Designing a minibinder for a basic helical surface of FliJ

This site on the flagellar protein FliJ from Phyllobacterium mixes two kinds of chemistry. Leucines, which suit a nonpolar partner, lie directly beside arginines and lysines, whose charges need water or a polar group nearby. A binder has to cover the first kind without stranding the second. All structures and outcomes described here are predictions from computation, and none has been checked in the laboratory.

The target sequence is: MAGTRASYRGLIRLQGLKKAKAEMRIATINADVLAIAQEDEALFKMQNDRFESGVNIVSSDIIIKRLEANRIKALGLTGQLAIERQELLKNSRTLDVLNDRLRAYENERQRQELAMEIDEHISQLLGKVAS

The starting design, an 86-residue minibinder, is: MTPDERLLREAIRYLRAQGDLNGLESLRSPEDVREVARALLRVIREEGFPPLPDAEEDPEAASAYLDAAIDAAVDRGLRELFPDEA

Computed backbone of the complex, before any changes:
Amino acid sequence: MAGTRASYRGLIRLQGLKKAKAEMRIATINADVLAIAQEDEALFKMQNDRFESGVNIVSSDIIIKRLEANRIKALGLTGQLAIERQELLKNSRTLDVLNDRLRAYENERQRQELAMEIDEHISQLLGKVAS
Amino acid sequence: MTPDERLLREAIRYLRAQGDLNGLESLRSPEDVREVARALLRVIREEGFPPLPDAEEDPEAASAYLDAAIDAAVDRGLRELFPDEA
């Protein structure tokens, strides 16, 4: 049952889908980190405007608390990113192994087909000599 | 329509949608998608999965169900091909 071409191809397709979904999750995490960085830049601009103009509806305490919350969130996302990247590497290595096994299976089938062709040719030659 | 025929149809729909969303050419062929969907149906039955949630009433539950079936099929297939690598 194990090791058929259909089994390898099906498993490669499903593992490829799992890999692609992990790539999507990584892209989402990277987008979230970028959004945090953009918000931090806006919060820093609010601090600068407040300092220079003296007219700002958002208090410094609120800006500071938001920056601290964003720092903690970004650290969490960076940890999640490391985990997802390790999962992506595992998925990619598994795909490489599966593709190598499929190639080895196809090569062995070709060798068996050649051996049968050679045996058939020898049998034909022996049949001609015997007749 | 039998429950197995409905499950097969939903698996095919999901695999096509996931292949399109993730840009996988290996899931664009209708015959390849059906082959993979049949493998999922076998795993769903043999692993004793509950009935498929109604995709129209709870599309998130149906998607999670099929993702779990994909995970189970991959885990089972890897164990069958590589029995010494738990």

At the outset, the binder's first helix and the loop after it lie against target R13, L17, A20 and K21. Its second helix meets target R9, R13 and L14. The third helix runs past target K21, K18, L14 and L11 and, with the loop that follows, reaches a second helical stretch of the target from T94 to R101. This design serves as the initial running best.

The first variant is L24W/D32Y/G77M. Binder L24 rests on target L17 and A20, binder D32 forms salt bridges with target R9 and R13, and binder G77 grazes target L11. The calculation strongly disfavors the variant and finds no reliable placement for it. Losing the acid while adding bulk in three places is a plausible cause, but there are no dependable contacts to confirm it.

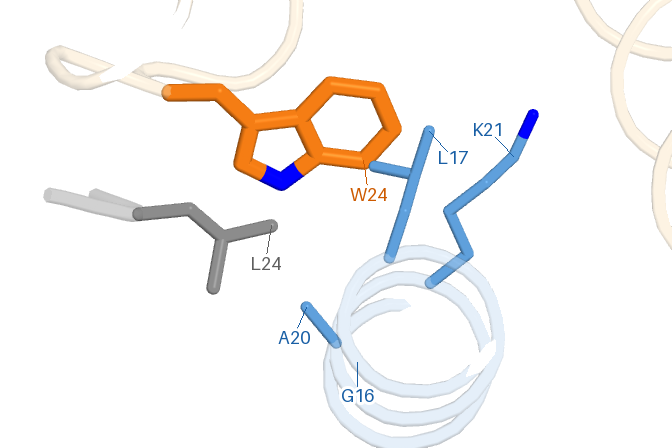
L24W is laid onto the earlier pose, with the old side chain gray, the new one orange, and target G16, L17, A20 and K21 blue. Each close-up shows one of several predicted models, with close polar atoms joined by dashes; some don't hold up in repeat predictions, and the text doesn't count them.

L24I/D32E/E80I changes the same loop leucine and second-helix acid, along with binder E80, which lightly brushes target A2. The modelled interface deteriorates. The glutamate at 32 keeps both salt bridges, but binder I24 misses target A20, binder I80 finds no lasting partner, and binder S26 loses its backbone hydrogen bond to target R13. Even conservative replacements seem able to disturb the fit of this loop.

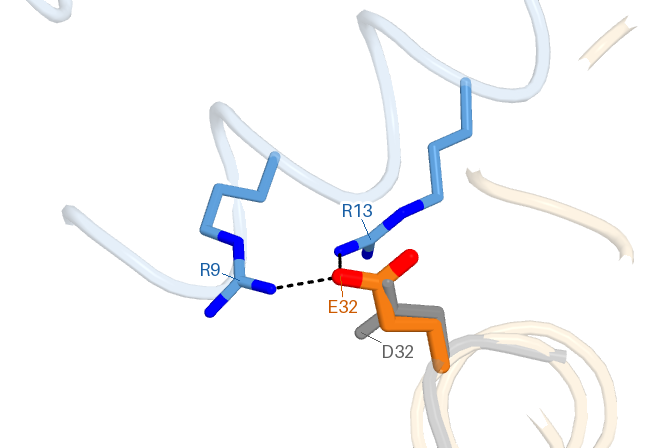
D32E is shown with target R9 and R13.

E35L/I70V/F82W replaces a glutamate at the edge of target A6, an isoleucine lying on target L14, and a phenylalanine covering target V97, L98 and R101. The result is essentially a tie, and the starting design stays. Binder L35 reaches target A6, R9 and G10, binder V70 adds target L17, and the tryptophan keeps the phenylalanine's partners. Contacts lost around target R13 may offset these gains.

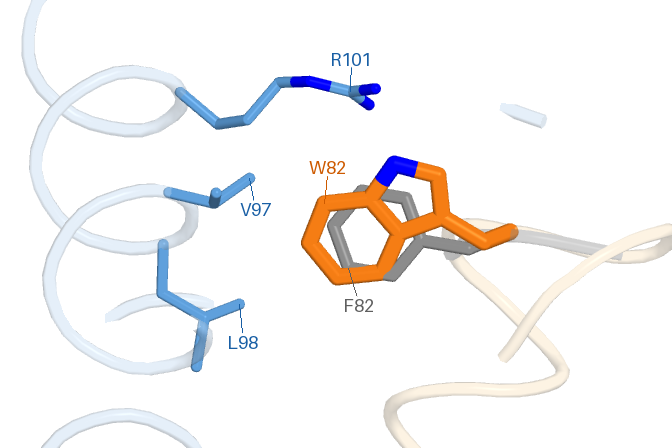
F82W appears beside target V97, L98 and R101.

In V36K/L78H/L81R, the original valine sits against target R13 and L14, the first leucine against target T94 and L98, and the second against target A2 and Y8. This combination is heavily disfavored. No credible binding arrangement emerges, perhaps because three nonpolar contacts turn polar and two positive charges approach an already basic surface.

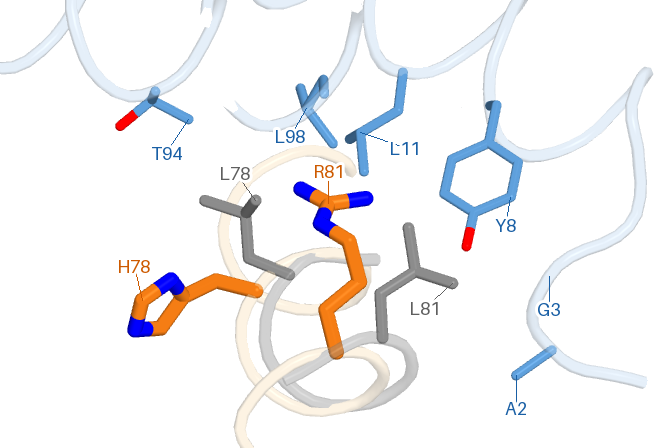
L81R and L78H are laid onto the earlier pose near target A2, Y8, L11, T94 and L98.

Q18N/V36D shortens a first-helix glutamine that touches target L17 and puts an acid in place of the valine beside target R13 and L14. The modelled interface improves, and this variant becomes the running best. Binder N18 keeps target L17 and adds a hydrogen bond to target K21. Binder D36 still touches target L14, and both it and binder E35 now form salt bridges with target R13, although binder S26 loses its hydrogen bond there. Gathering acids around the arginine probably helps, but the contributions of the two replacements cannot be separated.

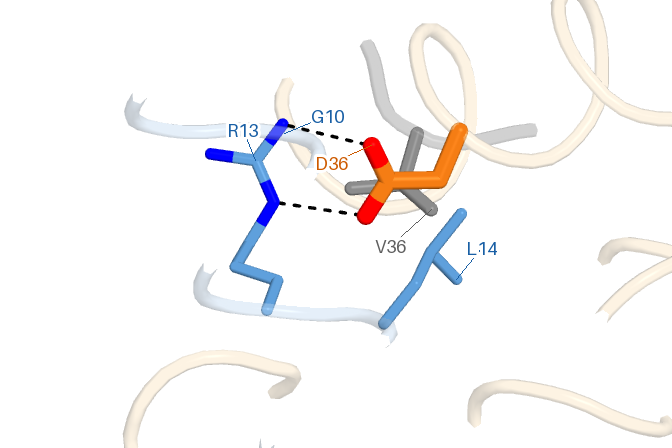
V36D is shown with target G10, R13 and L14.

On this background, V74L/F82M alters a third-helix valine touching target L14 and K18 and the phenylalanine on target L98 and R101. The calculation shows no clear preference, so neither replacement is kept. The leucine extends to target L11 and Q15 and the methionine to target V97, while binder I70 loses target K18. Touching more residues does not by itself make a better design.

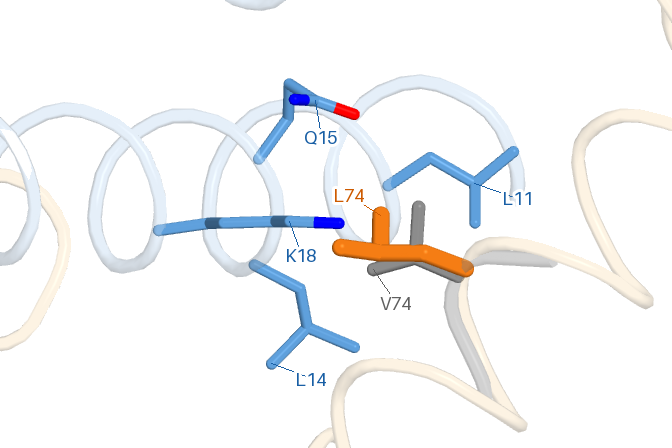
V74L is drawn among target L11, L14, Q15 and K18.

L21I/L27P/L78D replaces three binder leucines, which respectively skim target M24, lie on target R13 and L17, and cover target T94 and L98. The modelled interface deteriorates sharply. The isoleucine settles against target M24, but the proline holds no contact and the aspartate only skirts the target. Proline may distort the loop, and a carboxylate is likely a poor partner for a patch rich in leucine.

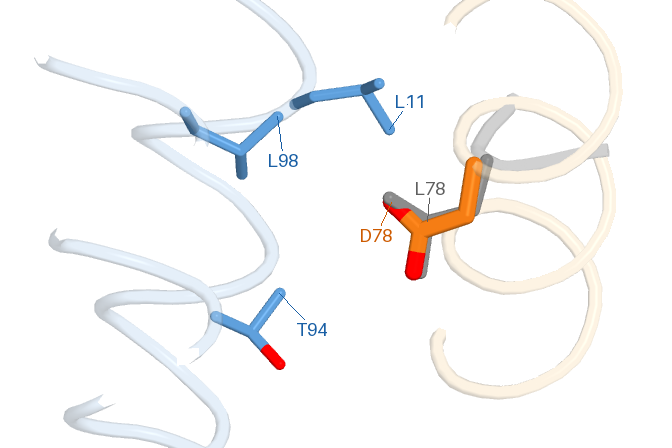
L78D is shown with target L11, T94 and L98.

L27S/D67I/L81V again changes the leucine on target R13 and L17, together with the acid paired with target K21 and the leucine now on target Y8 and L11. It is disfavored by the calculation. The serine disengages, the salt bridge disappears, and binder N22 and L24 lose contacts as well. Binder V81 gains a backbone hydrogen bond to target R101, apparently too little to compensate.

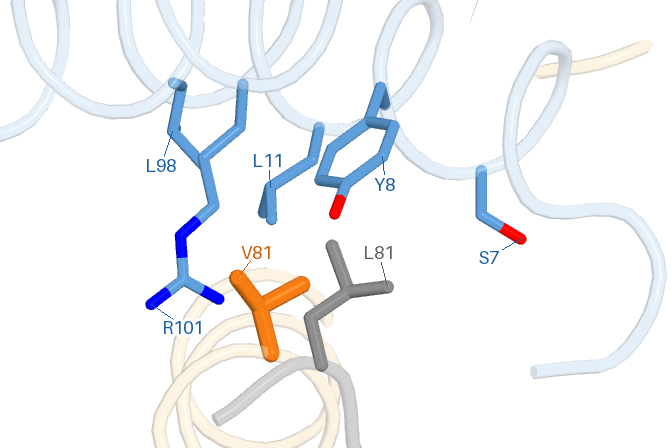
L81V appears with target S7, Y8, L11, L98 and R101.

E35P/L78F exchanges one of the acids paired with target R13 and enlarges the leucine on target T94 and L98. The modelled interface deteriorates. The phenylalanine adds target L11 and the proline touches target A6, but the binder shifts, and its Y14 and N18 lose their hydrogen bonds to target K21. The missing salt bridge, a proline within a helix and the larger ring could each contribute.

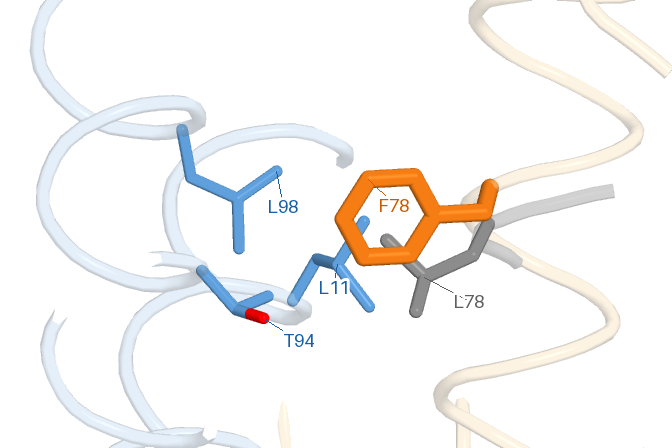
L78F is drawn beside target L11, T94 and L98.

N22W/F82Q acts on both ends of the interface, where binder N22 meets target A20 and binder F82 meets target L98 and R101. The calculation disfavors the pair. In the shifted complex the tryptophan makes only glancing contact, and the glutamine keeps target R101 but leaves L98. The added bulk seems to buy little at one end while nonpolar cover is lost at the other.

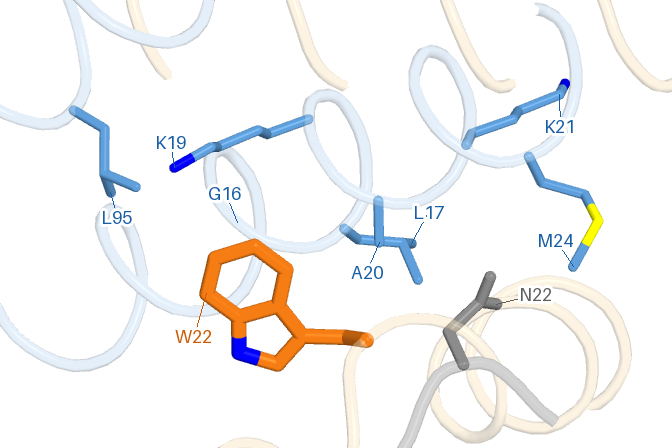
N22W is shown near target L17, A20, K21 and M24.

Y14K/E35D/F82M replaces a tyrosine hydrogen-bonded to target K21, a glutamate paired with target R13, and the same phenylalanine. The outcome is about even, leaving the running best in place. The lysine has no stable partner, the shorter acid hardly reaches the arginine, and the methionine lies on target V97 and L98. The binder moves so that its I12 and L15 meet target L17, which may make up for the lost polar contacts.

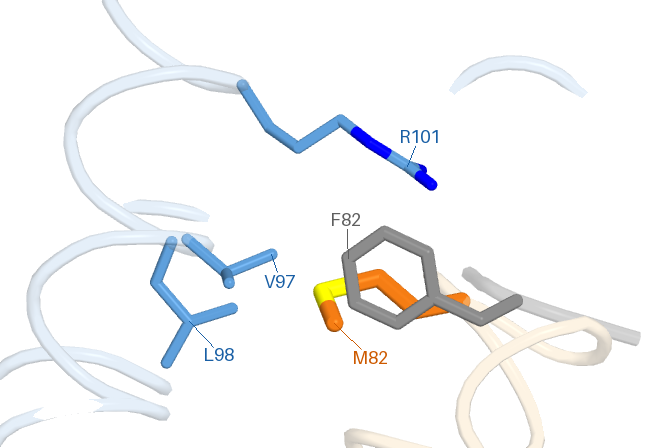
F82M appears with target V97, L98 and R101.

In N22D/D36I/V74T, the outgoing asparagine touches target A20, the aspartate engages target R13 and L14, and the valine lies on target L14 and K18. The variant is strongly disfavored, and its position on the target is uncertain. Removing a salt bridge and adding a hydroxyl to a nonpolar contact may both cost something. The starting design manages with valine at 36, so loss of that acid is unlikely to be the whole explanation.

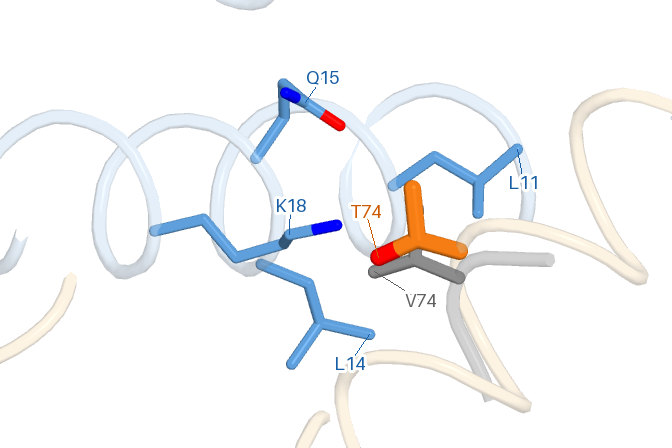
V74T is shown with target L11, L14, Q15 and K18.

N18K/F82R puts basic residues in place of the asparagine on target L17 and K21 and the phenylalanine on target L98 and R101. A large deterioration of the modelled interface follows. The binder shifts, its new lysine finds no steady contact, and its new arginine sits close to target R101. Repulsion from the basic surface is a likely factor.

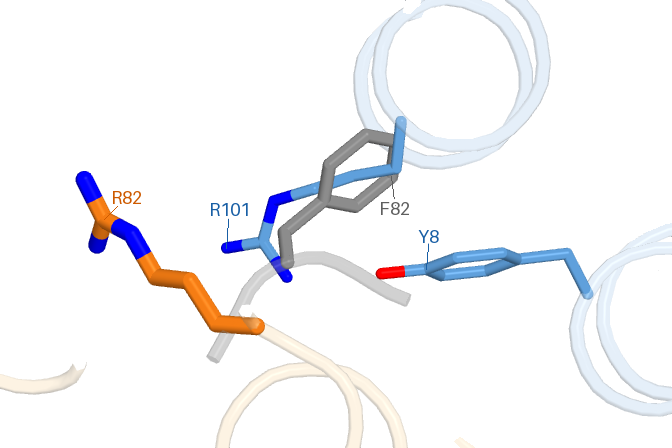
F82R is shown with target Y8 and R101, with the old binder laid onto the new pose.

N22H/V74I/L81G changes the asparagine on target A20, the valine on target L14 and K18, and the leucine on target Y8 and L11. The calculation favors it, and all three replacements join Q18N/V36D in the running best. Binder H22 spans target A20, K21 and M24, binder I74 adds target Q15, and the glycine only brushes target R101. The binder also repositions, bringing its second helix against target G3, A6 and S7 while giving up some contacts, including the hydrogen bond from binder N18. The gain may come from fuller packing, the new position, or both.

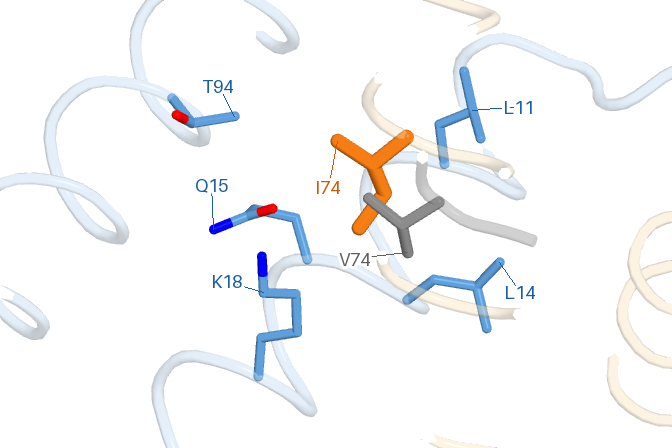
V74I is drawn among target L11, L14, Q15, K18 and T94.

D4S/I74L/F82L starts from this new arrangement, in which binder D4 grazes target M1, binder I74 lies on target L14, Q15 and K18, and binder F82 has moved to target Y8. The modelled interface deteriorates greatly. The binder shifts, its L74 meets target L11 and Q15 but leaves L14 and K18, and the other two new residues hold no contact. Leucine at 74 is tolerated in V74L/F82M, so its effect may depend on its surroundings, or the other replacements may be responsible.

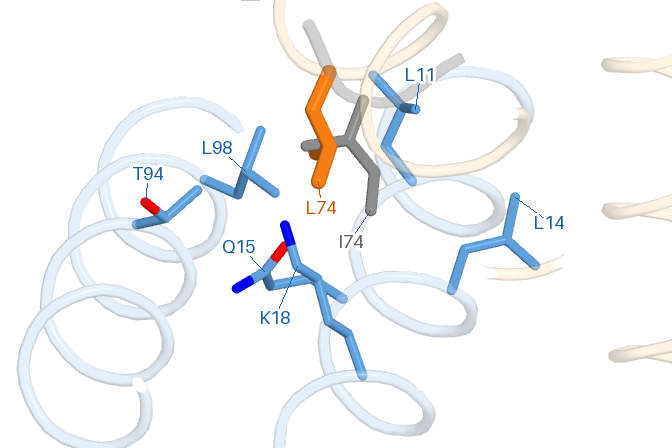
I74L appears with target L11, L14, Q15 and K18.

L41K/F82P replaces a second-helix leucine at the fringe of target M1 and G3, and the phenylalanine on target Y8. This variant is disfavored. The proline still touches target Y8, but the lysine has no lasting partner, and the second helix loses its contacts with target G3, A6 and S7. Either replacement could be behind the displacement.

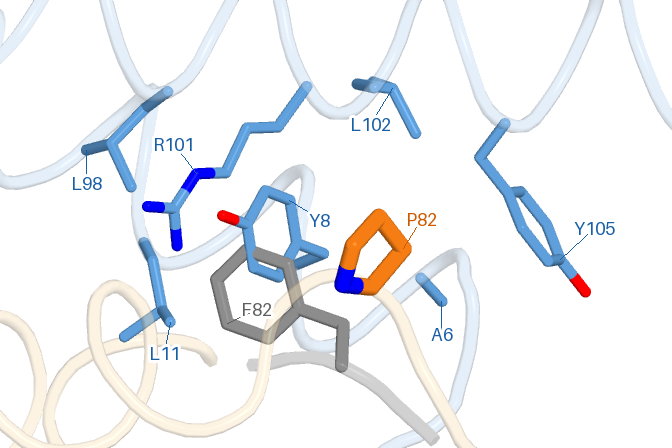
F82P is shown near target Y8, L11, L98 and R101.

L8W/D32G enlarges a first-helix leucine lying on target M1 and removes an acidic side chain paired with target R13. The modelled interface deteriorates. The tryptophan makes no consistent contact, and the glycine scarcely reaches the arginine. The lost salt bridge and glycine's weak tendency to form a helix are plausible causes, though the tryptophan may share the blame.

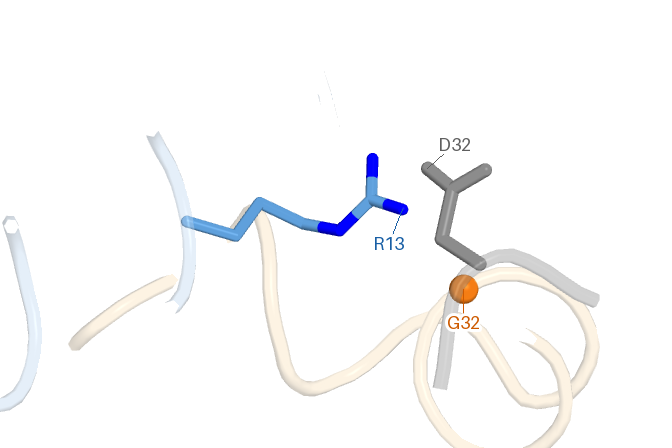
D32G is drawn beside target R13.

The best design overall carries Q18N/N22H/V36D/V74I/L81G. It is strongly favored over the start, and its interface is predicted with confidence.

Its sequence is: MTPDERLLREAIRYLRANGDLHGLESLRSPEDVREDARALLRVIREEGFPPLPDAEEDPEAASAYLDAAIDAAIDRGLREGFPDEA

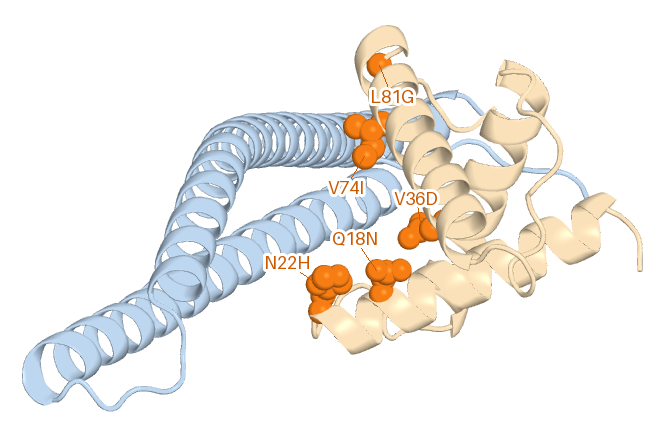
The whole final complex has the target in pale blue, the binder in pale orange, and the side chains that differ from the start as orange spheres.

The predictions favor a binder that meets this target's charges with acids and covers the surface between them with nonpolar side chains of moderate size. Binder D32, E35 and D36 surround target R13, while binder D67, D71 and E80 pair with target K21, K18 and R5, respectively. Binder L24 and L27 cover target L17, binder I70 and I74 cover target L14, and binder L78 lies on target L98. On the binder's first helix, the preferred design has a hydrogen-bonding tyrosine at 14, a short amide at 18 and histidine at 22. Binder position 81 can do without a side chain, whereas 82 fares best with phenylalanine or, in the earlier arrangements, tryptophan or methionine.

The calculations argue against new positive charge at binder positions 18, 36, 81 and 82, polar residues at 78, and loss of the leucine at 27 or the acid at 32. Variants with proline at 27, 35 or 82, or tryptophan at 8, 22 or 24, are also disfavored. Because every variant combines replacements, these preferences are inferred from the combinations and remain less certain for any single position.